# Designing a Minibinder for the UPF0237 Protein A2W80_04365

The surface covered by the binder is mostly the face of a set of β-strands in the bacterial UPF0237 protein A2W80_04365. It combines nonpolar side chains with charged ones and extends onto neighboring loops and a helix. The binder is a helical protein of 68 residues.

Target sequence: MNNNKEQVVITVLGANKPGILAGITRTIADSNVNVEDVSQKIMQDLFALMMMTDFSSANCSFEDFQSRMQAMGDQLQVKVFIQHEDVFRYQHRL

Starting binder sequence: NSFIAEFFREFFSSSDPRGRFLGMLFENVQERILEDYEEGEGESPEEAERLMELLEEVFSDYFEKLKQ

Folding the sequences together gives this model.
Amino acid sequence: MNNNKEQVVITVLGANKPGILAGITRTIADSNVNVEDVSQKIMQDLFALMMMTDFSSANCSFEDFQSRMQAMGDQLQVKVFIQHEDVFRYQHRL
Amino acid sequence: NSFIAEFFREFFSSSDPRGRFLGMLFENVQERILEDYEEGEGESPEEAERLMELLEEVFSDYFEKLKQ
């Protein structure tokens, strides 16, 4: 249970190559976003990453963060999915 | 198939939002991969299938971590 946290999950999928993790984590750090959990899988020529992050101390808007992450994904030629908890919580507001 | 999403929803108690959140997260990513394929964004059926397999593997590894 996450009191006052603002969770954002980042999923990265694509061809495995040097620098994917470095580019992704640099972008997260430059945005002052805290990484809380990481799951990584390498399947020969493919790379997958799932990161649970806390966005509550971010130095930019979520829209700006999405843009930064998409730009990094384009540079690395990997698919980046950024999903904010509010999208899911909106469906459950009672 | 959303088998992994179902595991997340069942692993946590009904009052714990993480199960539903992670399950919906997984299904959302699957849907976007399929949409990219259907809109012809450089994907073959084989590429889409490989991405789906990769997605299942990374979420499955995270699921196993949660069981510890």

At the outset, binder helix 2 lies across target V9, M52, F81, Q83 and F88, while helix 3 covers target L13, M43 and the stretch from L46 to M50. Salt bridges reach target D37, K41, D45 and K79. All structures and binding effects described here are predicted by computation, not measured in a laboratory. Each step applies mutations to the running best binder and compares the variant with it.

## 1. K65R

After K65R, the binder is predicted to hold the target about as tightly as the running best does. Arginine, in helix 3, keeps lysine's salt bridge to target D37 and adds hydrogen bonds to target S39 and the V38 backbone. Other helix 3 contacts lapse, which may offset the gain. The mutation is not retained.

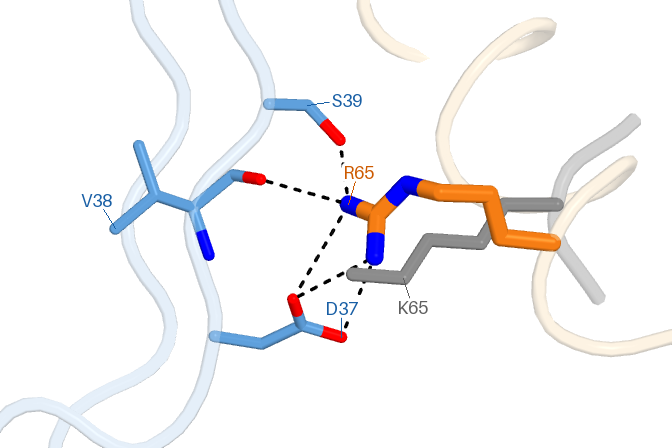
K65R beside target D37, V38 and S39, with the old side chain in gray, the new one in orange and target residues in blue. The close-ups each come from a single predicted structure, whose polar contacts are dashed; some don't hold up in repeat predictions, and the text doesn't count them.

## 2. D61Y

Introducing D61Y leaves predicted affinity essentially unchanged. The helix 3 aspartate forms a salt bridge with target K41 that neutral tyrosine cannot make. Tyrosine's placement is uncertain, but the result suggests that this charge pair is dispensable. The running best stands.

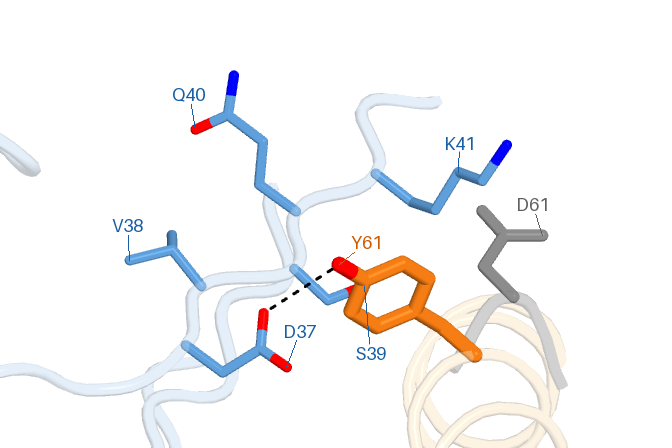
D61Y with target residues D37 through K41.

## 3. L51P and D61Q

For L51P with D61Q, predicted binding is lower. Binder L51 rests against target K79, and D61 pairs with target K41; neither replacement is reliably positioned. Proline lacks the backbone NH that a helix needs, so disruption of helix 3 is plausible, though the mutations are not separated. Both are discarded.

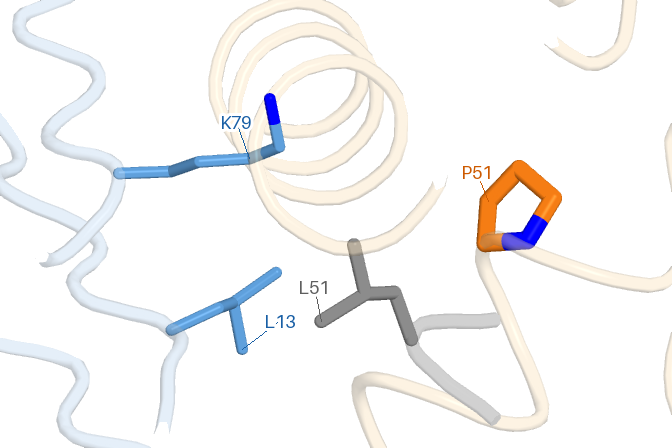
L51P near target L13 and K79, with the variant laid onto the earlier design's pose.

## 4. L55Q and Y62R

The L55Q/Y62R variant is predicted to perform worse than the running best and is dropped. In helix 3, L55 touches target L13, while Y62 hydrogen-bonds to target D37 and covers S39 and M50. The new contacts are uncertain. Either substitution could weaken nonpolar packing, even though arginine might seem suited to the nearby aspartate.

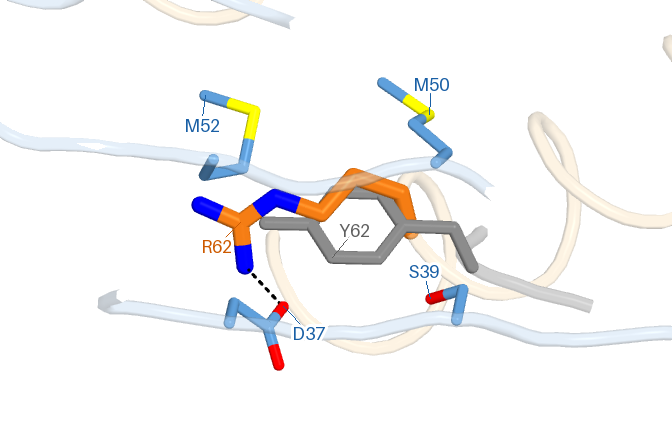
Y62R with target D37, S39, M50 and M52.

## 5. R50L and E57R

In the model, R50L with E57R appears neutral for binding. Binder R50 pairs with target D45 and touches L46, and binder E57 lies against target K41 and M43. The variant's geometry is unresolved, so these helix 3 changes may be individually harmless or may cancel. Neither is kept.

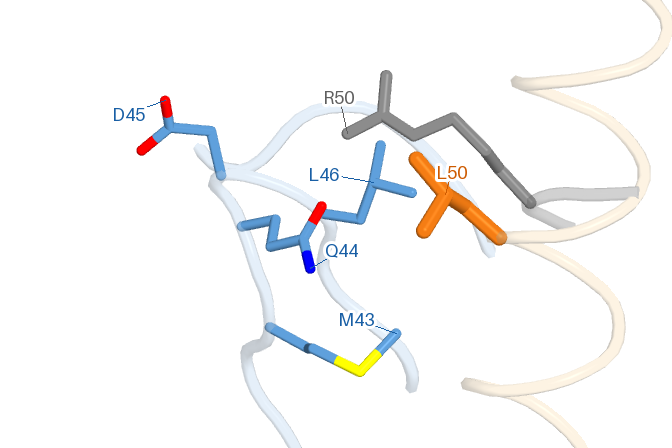
R50L beside target M43, Q44, D45 and L46.

## 6. V29S and L51T

After V29S and L51T, the binder is expected to hold the target more loosely. V29 in helix 2 meets the ring of target F81, and L51 in helix 3 meets target K79. No dependable pose emerges, but both replacements are more polar and probably offer less hydrophobic contact. The pair is rejected.

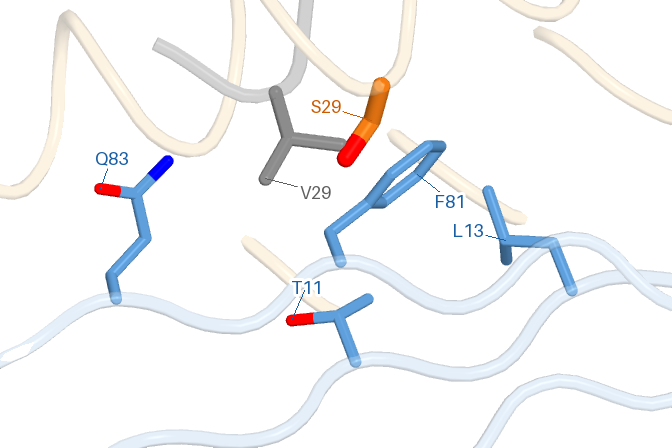
V29S with target T11, L13, F81 and Q83.

## 7. N28S and I33L

Introducing N28S and I33L increases predicted affinity, and this variant becomes the running best. Both lie in helix 2. Asparagine grazes target Q83 and F88, whereas serine grazes only F88. Leucine exchanges isoleucine's faint contacts with target L13 and F81 for firmer contact with K79.

Helix 3 also adjusts: binder L51 trades target K79 for L46, and binder V58 gains target M50. Improved packing may explain the gain, but neither mutation can be credited alone.

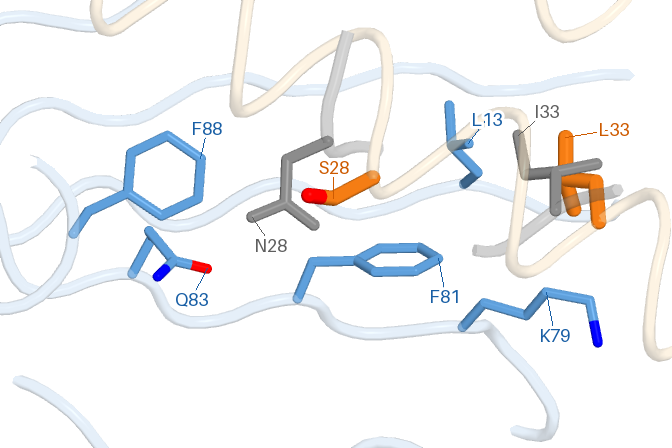
I33L and N28S with target L13, K79, F81, Q83 and F88.

## 8. E43Y and V58W

For E43Y with V58W, computed binding is lower, and neither is adopted. The binder's loop residue E43 only brushes target K79, whereas V58 in helix 3 nestles among target S39, Q40, K41, A48 and M50. Tryptophan may be too bulky for that site, although the pose is uncertain and the loop mutation could contribute.

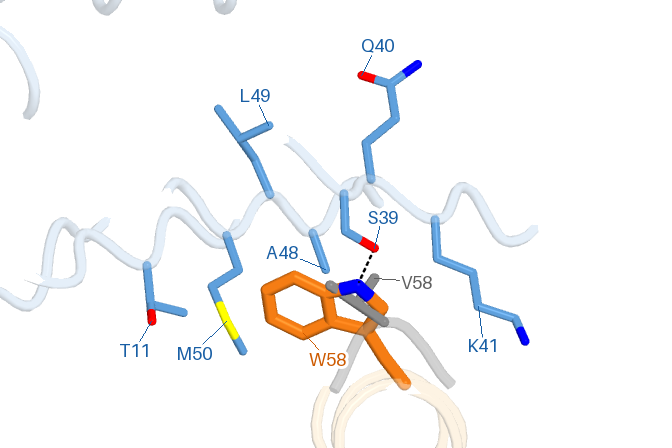
V58W among target T11, S39, Q40, K41, A48, L49 and M50.

## 9. D36E

The D36E variant is predicted to perform on par with the running best, which stays in place. Both acids form a salt bridge from helix 2 to target K79. The flexible lysine apparently accommodates either length.

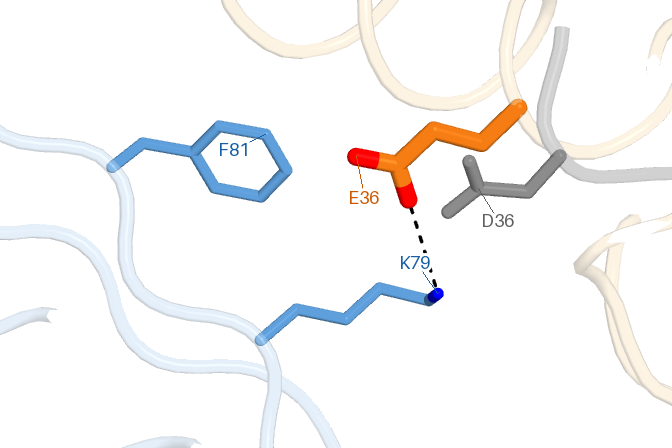
D36E beside target K79 and F81.

## 10. F11L and R18K

F11L with R18K seems to make little difference to predicted binding. Position 11, in helix 1, has no persistent target contact with either side chain. In helix 2, arginine skims target Q7 and E85, while lysine keeps the charge and skims only Q7. Such peripheral changes fit the neutral result, and neither goes forward.

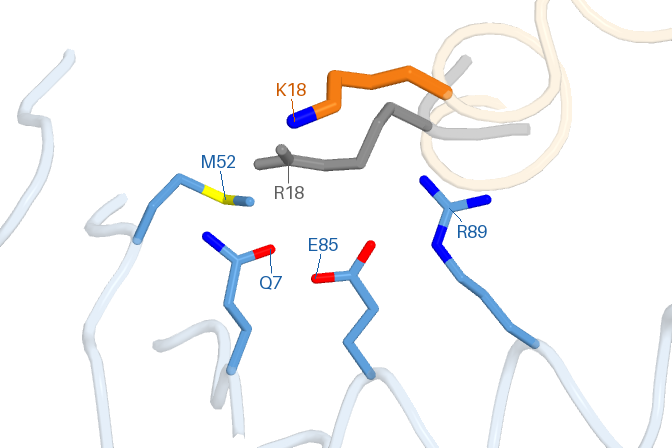
R18K with target Q7, M52, E85 and R89.

## 11. D61E and Y62D

After D61E and Y62D, the binder is predicted to hold the target far more loosely, and the variant is discarded. Its pose is unreliable. D61E preserves the charge that pairs with target K41, but Y62D removes a ring lying against target D37, M50 and M52 and places an acid near D37. Lost packing and charge repulsion at position 62 are the likelier causes, though that mutation is not isolated.

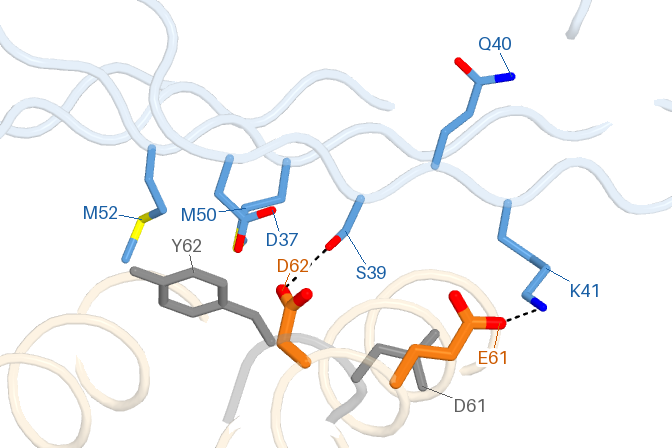
Y62D and D61E with target D37, S39, Q40, K41, M50 and M52.

## 12. L25A

Introducing L25A greatly increases predicted affinity, giving a new running best. Leucine touches target V9 and Q83, while alanine here retains the Q83 contact. Nearby, binder F21 gains target Q7, V8 and M52, and both F21 and binder M24 leave target F88. The smaller side chain probably lets helix 2 settle more favorably against the strands.

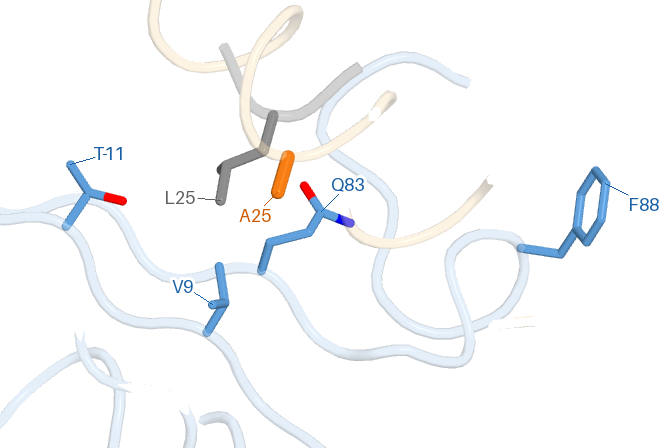
L25A with target V9, T11, Q83 and F88.

## 13. L22F

For L22F, predicted binding is lower, so leucine stays. Phenylalanine keeps this helix 2 position's contact with target M52 and adds V9. However, binder F21 loses target M52, and binder V58 and Y62 lose target K41 and S39, respectively. The larger ring may gain its contact by displacing its neighbors.

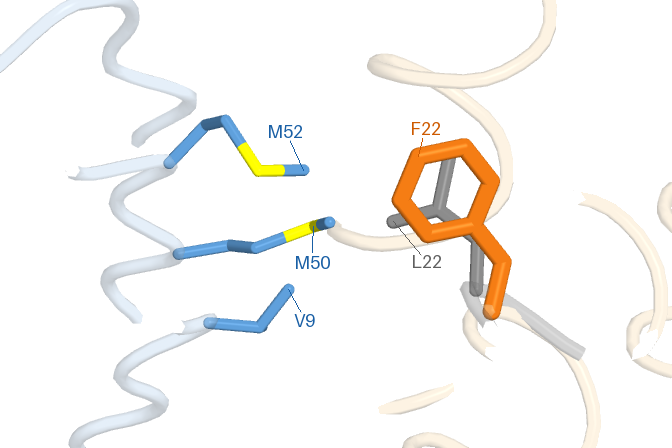
L22F beside target V9, M50 and M52.

## 14. E57L

The E57L variant is predicted to match the running best and is not retained. Glutamate lies against target K41, whereas leucine only grazes K41 and M43. Binder D61 gains a hydrogen bond to target S39 and contact with K41, possibly compensating along helix 3.

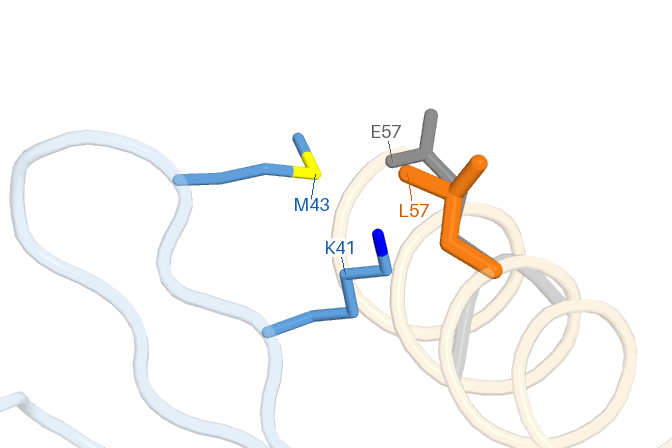
E57L with target K41 and M43.

## 15. E43R and L54I

E43R with L54I appears to help binding in the model, and both are carried forward. Arginine abandons the loop's salt bridge to target K79, but binder E41 takes over that pairing. In helix 3, isoleucine keeps leucine's contacts with target K41, M43, L46, F47 and A48, exchanging L13 for I42. Either rearrangement could account for the improvement.

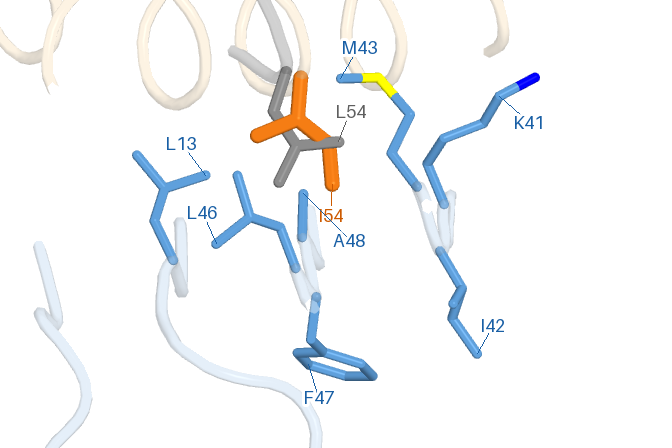
L54I among target L13, K41, I42, M43, L46, F47 and A48.

## 16. A25V and R50N

After A25V and R50N, the binder is expected to hold the target more loosely, and both are rejected. Valine touches target V9 and Q83 but loses the backbone hydrogen bond to Q83 that A25 makes in the running best. Binder F21 returns to target F88, suggesting a partial reversal of step 12.

Asparagine gives up arginine's salt bridge to target D45 and hydrogen bond to Q44, only brushing M43 and L46. This may also matter, although R50 is replaced without a net penalty in step 5.

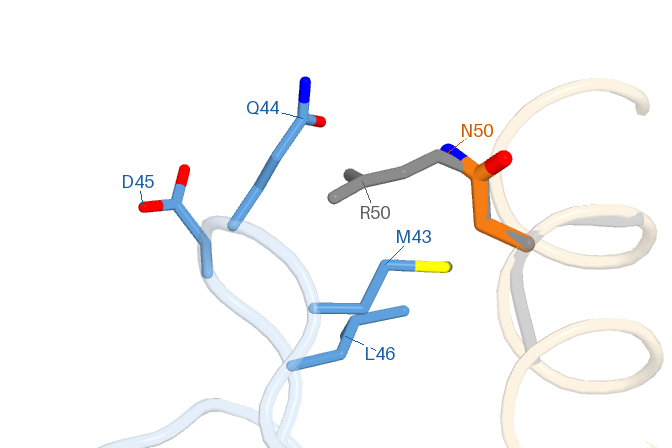
R50N beside target M43, Q44, D45 and L46.

## 17. I54G and K65R

Introducing I54G and K65R increases predicted affinity, and the variant becomes the running best. Glycine surrenders isoleucine's broad packing, remaining only lightly in touch with target M43 and A48. Arginine keeps the salt bridge to target D37 and adds hydrogen bonds to S39 and the V38 backbone. Elsewhere, binder F21, M24 and E47 gain target V87, Q91 and L46, respectively.

K65R alone is neutral in step 1, but in a different background, so the credit cannot be assigned. Removing bulk at position 54 may let the binder reseat, although glycine usually destabilizes a helix.

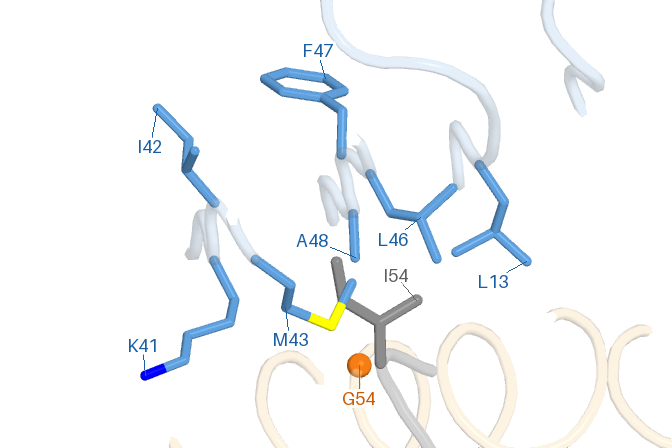
I54G with target L13, K41, I42, M43, L46, F47 and A48.

## 18. F7L and S13A

For F7L with S13A, predicted binding is much lower, and neither is kept. Position 7 in helix 1 and position 13 in a loop make no lasting target contact before or after mutation. Binder F21 and M24 lose target V87 and Q91, while other contacts return. These shifts do not explain so large a decline; an effect on the binder's own fold is possible.

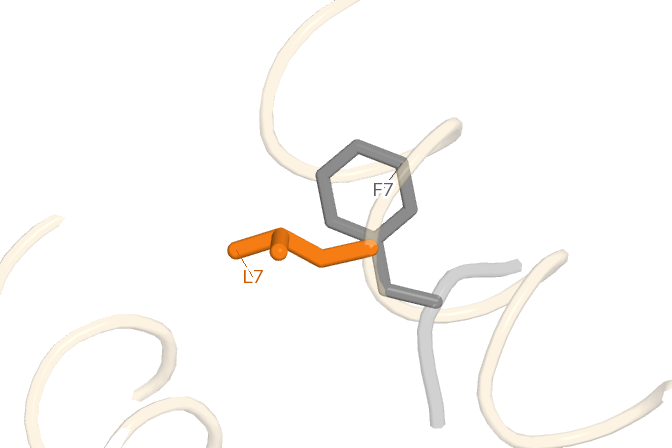
F7L, with no target residue close enough to be drawn.

## What the predictions favor for this target

The best design overall comes from step 17 and carries L25A, N28S, I33L, E43R, I54G and K65R. It is predicted to bind far better than the starting design, and its interface is modelled with confidence.

Final binder sequence: NSFIAEFFREFFSSSDPRGRFLGMAFESVQERLLEDYEEGEGRSPEEAERLMEGLEEVFSDYFERLKQ

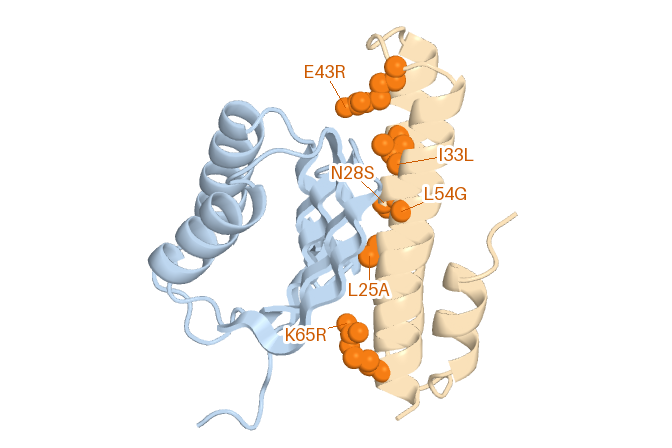
The whole final complex, with the target in pale blue, the binder in pale orange and side chains that differ from the start as orange spheres.

Along helix 2, the predictions favor a small residue at position 25, facing target Q83; alanine there is the only mutation to improve predicted binding on its own. Around it, the aromatic F21 spans target Q7, V9 and H84 through to V87, M24 reaches target V87 and Q91, and the nonpolar V29 meets target T11 and F81. Leucine is preferred to phenylalanine at position 22, and either acid at position 36 serves target K79.

Along helix 3, the favored design places the compact V58 against target A48 and M50, the aromatic F59 and Y62 over target M50, and L51 against target L46. R65 engages target D37 and S39, and R50 pairs with target D45, although neither arginine is shown to be essential. Position 54 needs no large side chain in this background, and positions 57 and 61 tolerate uncharged replacements.

The predictions argue against added bulk at binder positions 22 and 25. More tentatively, because the evidence comes from paired mutations, they disfavor tryptophan at 58, charged replacements for Y62, proline at 51, and polar residues at 29, 51 and 55. Binder F7 and S13 are also best preserved, even though they lie outside the interface.